# Side-chain changes in a helical binder for a plant 14-3-3 protein

The target is a 14-3-3 domain-containing protein from Pentapetalae, a group of flowering plants.

Target sequence: MKDYRSKVEAELSSVCSGILKLLDEHLIPAAAGSESKVFYMKMKGDYHRYMAEFKSGEERKGAAEDTMVAYKAAQDIAAADMAPTHPIRLGLALNFSVFYYEILSSSDKACNVAKQAFEEAIAELDTLGEESYKDSTLIMQLLRDNLTLWTSDMQVTYSPSPLFLLLLSKVI

The starting design is a 71-residue minibinder: RRRRRRDDDDDEEKLIKLYFKQDNEENKERRRIRARRRARGDDDDDDDEDELEALLGRLIFMKMTLEFFIQ

Predicted starting complex, target first:
């Protein structure tokens, strides 16, 4: 068990480093628009977060710091250039909130990120694109589900809008 | 075997859709694992198996992503 886990972790570290190198050297520099740039910067944050999941000590701390830098940079571009209902912007918020909860053990910040993203998207449901509304609605459901799970210890009730429920029923 | 700019845009769209689907599935799986742990009362015996399962799933998706880029 312990020896096998170490082999899995070593392979994870190797593959993760390879993907991060591709992102840093090729994908991010070549990104022509805000959508591609946000996507690849989110992906960079995701892979640093994956490193943090099994690392400890200084390596975990370094991976967490790199995660934060990447997600904040992606968030700034997404907030400036993308509608709150855009699936990449919503997916970034989802993963950023998971980072706060799982890696930084900060349920308050995790809930604030997820709640803000969900409420901003609810307020602008008319910005949903025909090609992506199913993806956006699904991610909004994931945000709501996490909020419900994370706030169950705090007895917080979260009621979705009737329009959101209608849209969700069309996905299912 | 020469790739044009239009072909590069098609590959990027494909990568975005693949990664997006993978990311959503991992978020669903993380919630399922947490729900299972809550039902069991946070017993330690199953936590190690859940962690290893999650790591292996992560590795599989990372390898798929890397293979996409190498091609």
């Amino acid at each position: 068990m312990k020896d096998y886990r170490s082999k899995v972790e070593a392979e994870l570290s190797s593959v993760c480093s390879g993907i991060l190198k591709l992102l840093d050297e090729h994908l991010i520099p070549a990104a022509a628009g805000s959508e591609s740039k946000v996507f690849y910067m989110k992906m960079k944050g995701d892979y640093h977060r994956y490193m943090a999941e099994f690392k400890s000590g200084e390596e975990r701390k370094g991976a967490a710091e790199d995660t934060m830098v990447a997600y904040k940079a992606a968030q700034d571009i997404a907030a400036a250039d993308m509608a709150p209902t855009h699936p990449i912007r919503l997916g970034l918020a989802l993963n950023f909130s998971v980072f706060y909860y799982e890696i930084l053990s900060s349920s308050d910040k995790a809930c604030n990120v997820a709640k803000q993203a969900f409420e901003e998207a609810i307020a602008e449901l008319d910005t949903l694109g025909e090609e992506s509304y199913k993806d956006s609605t699904l991610i909004m459901q994931l945000l709501r589900d996490n909020l419900t799970l994370w706030t169950s210890d705090m007895q917080v009730t979260y009621s979705p809008s009737p329009l959101f429920l209608l849209l969700l029923s069309k996905v299912i | 075997r020469r790739r044009r700019r239009r072909d590069d845009d098609d590959d990027e769209e494909k990568l975005i859709k693949l990664y997006f689907k993978q990311d959503n599935e991992e978020n669903k799986e993380r919630r399922r694992i947490r729900a299972r742990r809550r039902a069991r009362g946070d017993d330690d015996d199953d936590d190690d198996e859940d962690e290893l399962e999650a790591l292996l799933g992560r590795l599989i998706f990372m390898k798929m992503t890397l293979e996409f880029f190498i091609q």

The site is helical and chemically mixed. The binder's first helix runs past target F39, N95, L142 and D145, while its second lies against target Y4, L12 and I19. All structures and binding outcomes here come from computation, not experiment.

## N24V

With N24V, the binder likely ranks above the starting design in affinity. N24 touches only target L142, whereas valine packs against both L138 and L142. A nonpolar side chain plausibly suits these leucines better than an amide, which is costly to bury. This candidate becomes the running best.

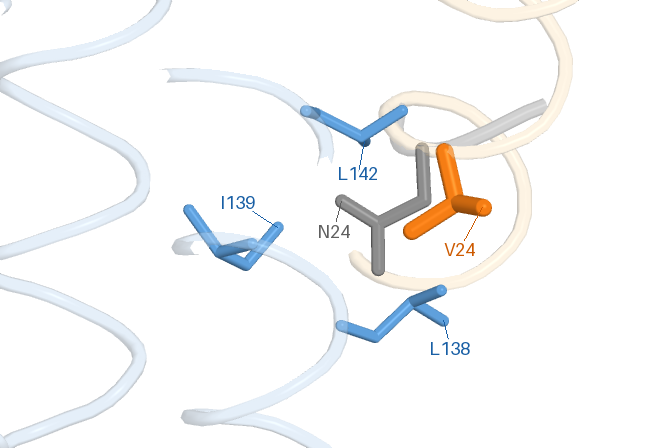
N24V beside target L138, I139 and L142, with the old side chain gray, the new one orange and target residues blue. Only one of the repeated predictions is pictured each time, with dashes for its possible hydrogen bonds; the text goes by what most predictions agree on, which may be fewer bonds.

## F20Y and L55N

In our computational screen, F20Y with L55N is predicted to leave binding about the same. Y20 keeps target D135 but trades L138 and I139 for P87 and I88. The polar N55 keeps target L12 and loses R5 and F54. Their separate effects are unknown, and neither is retained.

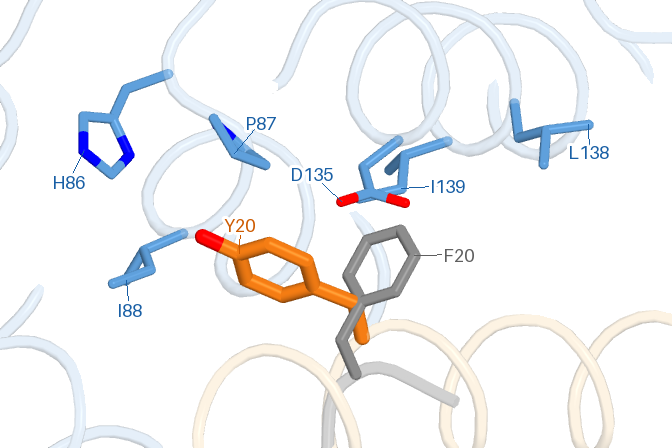
F20Y with target H86, P87, I88, D135, L138 and I139.

## L59S

L59S leaves the design a weaker predicted binder. Leucine lies against target E11 and L12, while the shorter serine reaches only L12. Reduced packing may account for the loss in this setting, and the running best keeps L59.

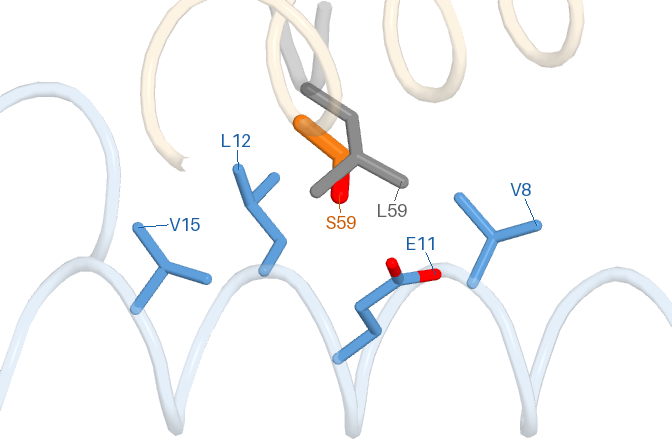
L59S with target V8, E11, L12 and V15.

## L59A and L66Q

It seems that L59A and L66Q together matter little for predicted binding. Alanine, like serine, keeps target L12 and loses E11, while binder residue 66 moves from target I19 to V15. The contacts do not explain why this pair is tolerated when serine alone is not. Neither change is kept.

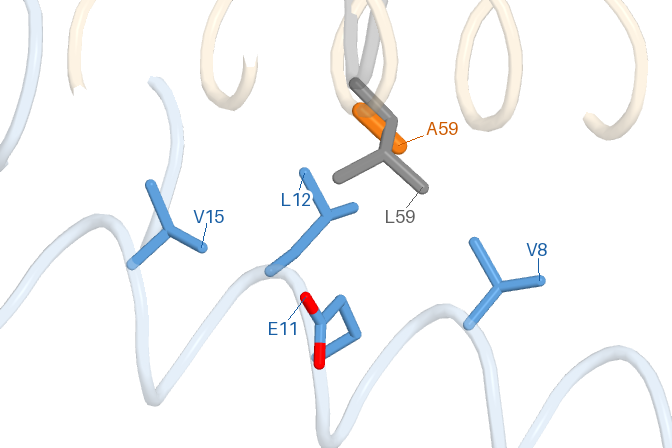
L59A with target V8, E11, L12 and V15.

## I16M

Variant I16M shows no appreciable change in computed affinity. Methionine preserves the packing on target F39 and exchanges I88 for S36. Either hydrophobic side chain apparently serves beside this aromatic ring, and I16 stays.

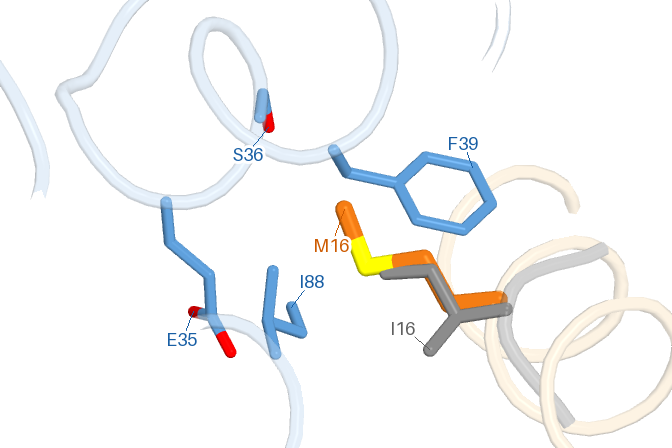
I16M with target E35, S36, F39 and I88.

## K17R and K63L

With K17R and K63L, the binder likely ranks above the running best in affinity. K17 has no stable partner, but arginine forms a salt bridge with target D135. L63 gives up the lysine's salt bridge to target E11 and just grazes V15, while binder M62 gains packing on target I19. The new charge pair or a more nonpolar second helix could be responsible. Both changes are carried forward.

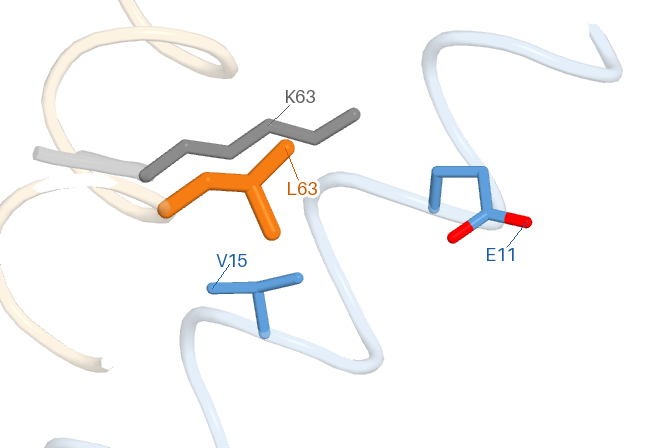
K63L with target E11 and V15.

## R58Y

R58Y is predicted to weaken binding greatly. Arginine packs on target L12 and Y50 and forms a salt bridge with target E53. Tyrosine touches that glutamate and Y50 but cannot supply the positive charge, and it loses L12. These losses probably underlie the drop, and R58 stays.

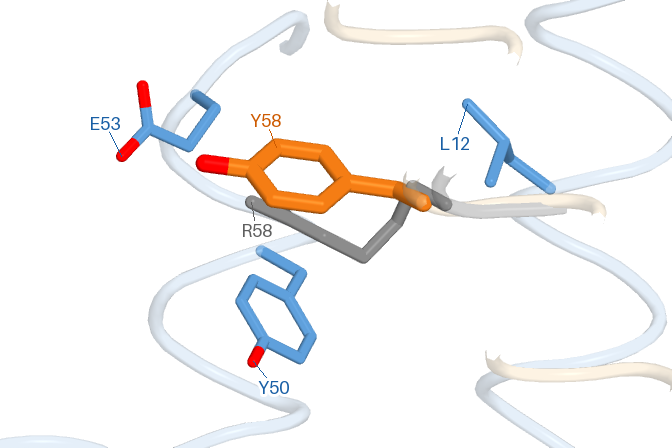
R58Y with target L12, Y50 and E53.

## L56M and T65Y

L56M and T65Y leave the design a much weaker predicted binder. L56 packs on target Y4 and V8, whereas methionine lies against E11 and L12. T65 touches target I19, but the bulkier tyrosine finds no lasting contact. Either change could disturb the seating of the second helix, and both are discarded.

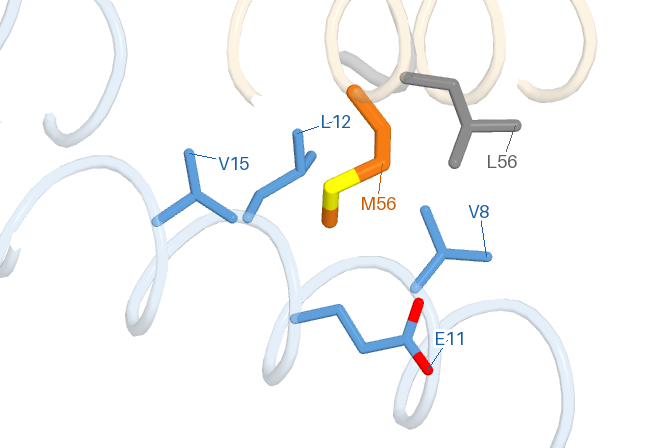
L56M with target V8, E11, L12 and V15, the old binder overlaid on the new pose.

## E49I and L59S

It seems that E49I and L59S, placed together in the running best, favor predicted binding. E49 has no consistent contact, while isoleucine packs against target Y4 and R5. S59 only brushes target L12, V15, I19 and Y47, and binder E51 loses its salt bridge to target R5.

Because serine alone scored worse earlier, the new hydrophobic contact at 49 is a tempting explanation. However, E49I is not tested alone, and the surrounding sequence has since changed. Both changes enter the running best.

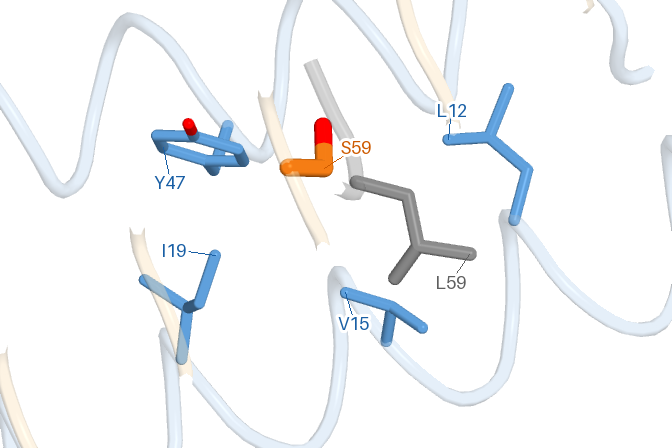
L59S with target L12, V15, I19 and Y47, the old binder overlaid on the new pose.

## R31H and I70L

The variant combining R31H and I70L has essentially unchanged computed affinity. Histidine replaces the arginine's packing and salt bridge at target D145 with a hydrogen bond to N146. L70 meets the same target residues as isoleucine: L22, H26 and L27. Neither change is adopted.

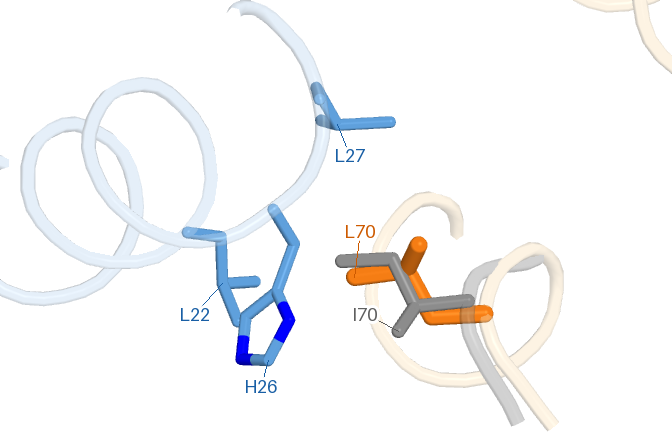
I70L with target L22, H26 and L27.

## I70L

With I70L alone, the binder likely ranks alongside the running best in affinity. Packing on target L22, H26 and L27 is again preserved, so this patch appears to accept either isomer. By comparison, R31H seems nearly neutral in the previous candidate. I70 remains.

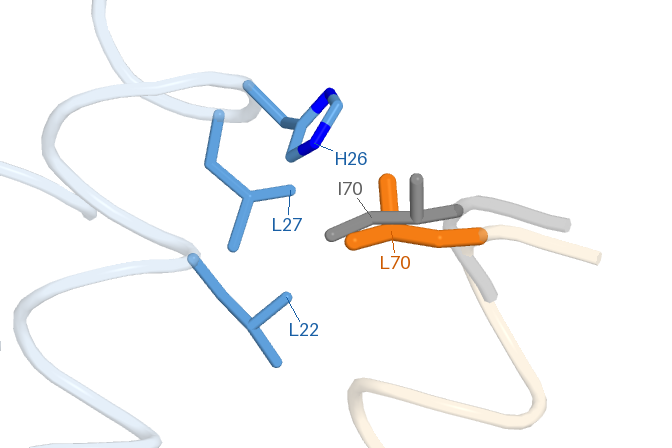
I70L on its own, with target L22, H26 and L27.

## L52E and I60V

The screen predicts that L52E with I60V sharply weakens binding. L52 packs on target R5 and F54, but glutamate scarcely reaches R5, despite their opposite charges. The shorter V60 loses the isoleucine's contact with target V15. The pose shifts, and binder I49 loses target Y4. Stripping hydrophobic contacts from two places may unseat the helix, and the pair is dropped.

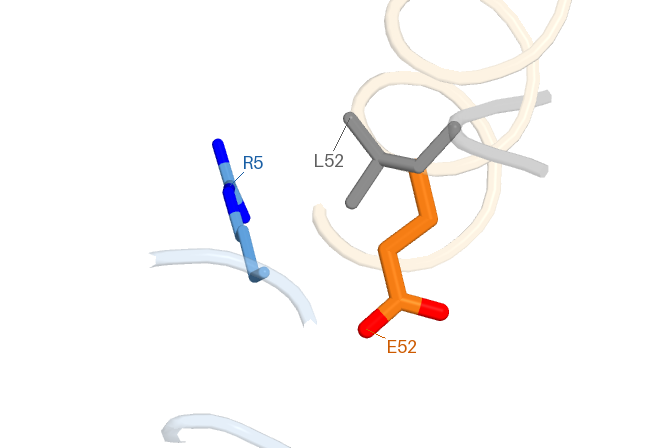
L52E with target R5, the old binder overlaid on the new pose.

## R31A and S59D

R31A and S59D leave the design about as good a predicted binder. Alanine loses the salt bridge to target D145 and makes no replacement contact. Where serine makes only glancing contacts, D59 packs on target L12 and Y47 and hydrogen-bonds to Y47. The effects may cancel, or both may be small. Neither change is kept.

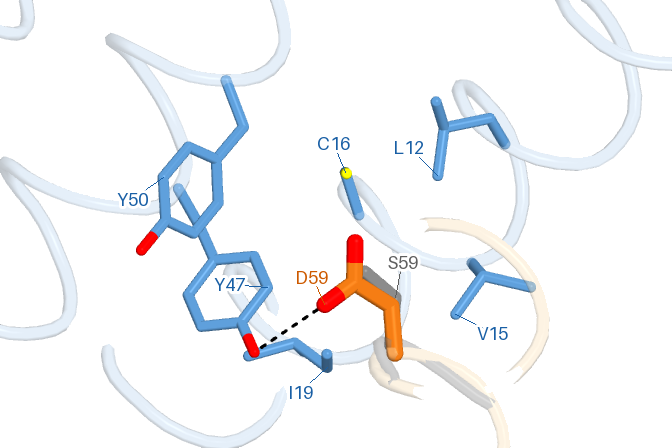
S59D with target L12, V15, C16, I19, Y47 and Y50.

## I49E and L63Q

It seems that I49E with L63Q is highly unfavorable to predicted binding. Glutamate abandons the isoleucine's packing on target Y4 and R5. L63, by now settled against target V15, G18 and I19, gives way to a glutamine that only skims V15. Binder E51 regains its salt bridge to target R5, evidently without making up the loss. The result supports nonpolar residues at one or both positions, and the running best stands.

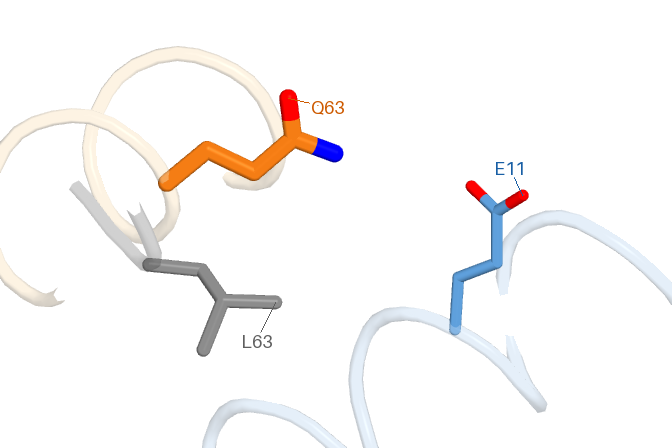
L63Q with target E11, the old binder overlaid on the new pose.

## N27R

Variant N27R shows a large loss in computed affinity. Asparagine packs on target L94 and hydrogen-bonds to N95. Arginine holds no steady contact, and the binder adopts a different pose. A long, charged side chain probably cannot fit where the compact amide sits, so N27 is retained.

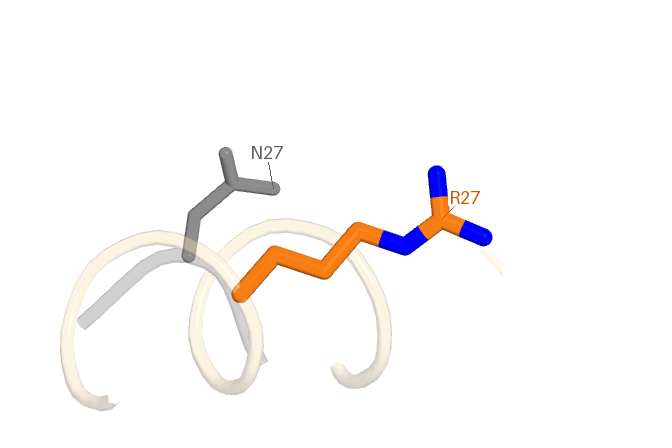
N27R, the old binder overlaid on the new pose, with no target residue near enough to draw.

## The resulting design

The best design overall carries K17R, N24V, E49I, L59S and K63L. It is predicted to bind far better than the starting design, with a confidently modelled interface.

Final sequence: RRRRRRDDDDDEEKLIRLYFKQDVEENKERRRIRARRRARGDDDDDDDIDELEALLGRSIFMLMTLEFFIQ

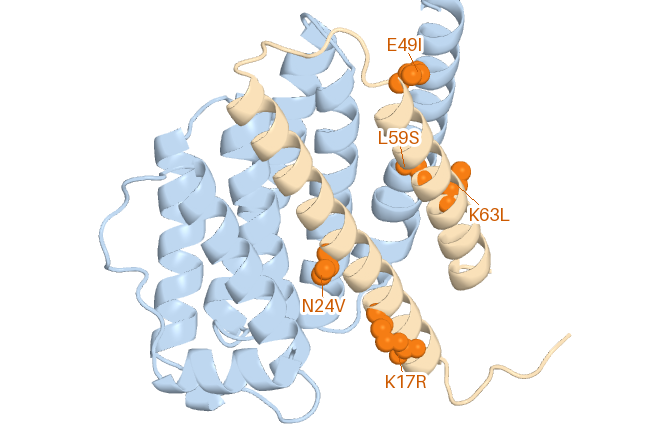
The final complex, with the target pale blue, the binder pale orange and side chains that differ from the start as orange spheres.

## What the predictions favor

On the binder's first helix, the predictions favor valine at 24, against target L138 and L142, and asparagine at 27, beside target L94 and N95. Position 16 accepts isoleucine or methionine against target F39, and position 31 can spare its salt bridge. Binder Y19, D23 and R34 also line the interface, though they are untested.

On the second helix, the predictions favor a largely hydrophobic face: binder I49 and L52 near target R5, L56 on target L12, I60 and L63 on target V15, and isoleucine or leucine at 70 on target L22 and L27. Most of this evidence comes from paired changes, and position 59 appears to depend on context. Arginine is preferred to tyrosine at 58, although neither R58 nor R17 keeps a steady contact in the final model.

The changes to avoid are arginine at 27, tyrosine at 58, L56M with T65Y, and the pairs that make the hydrophobic face smaller or more polar: L52E with I60V, and I49E with L63Q.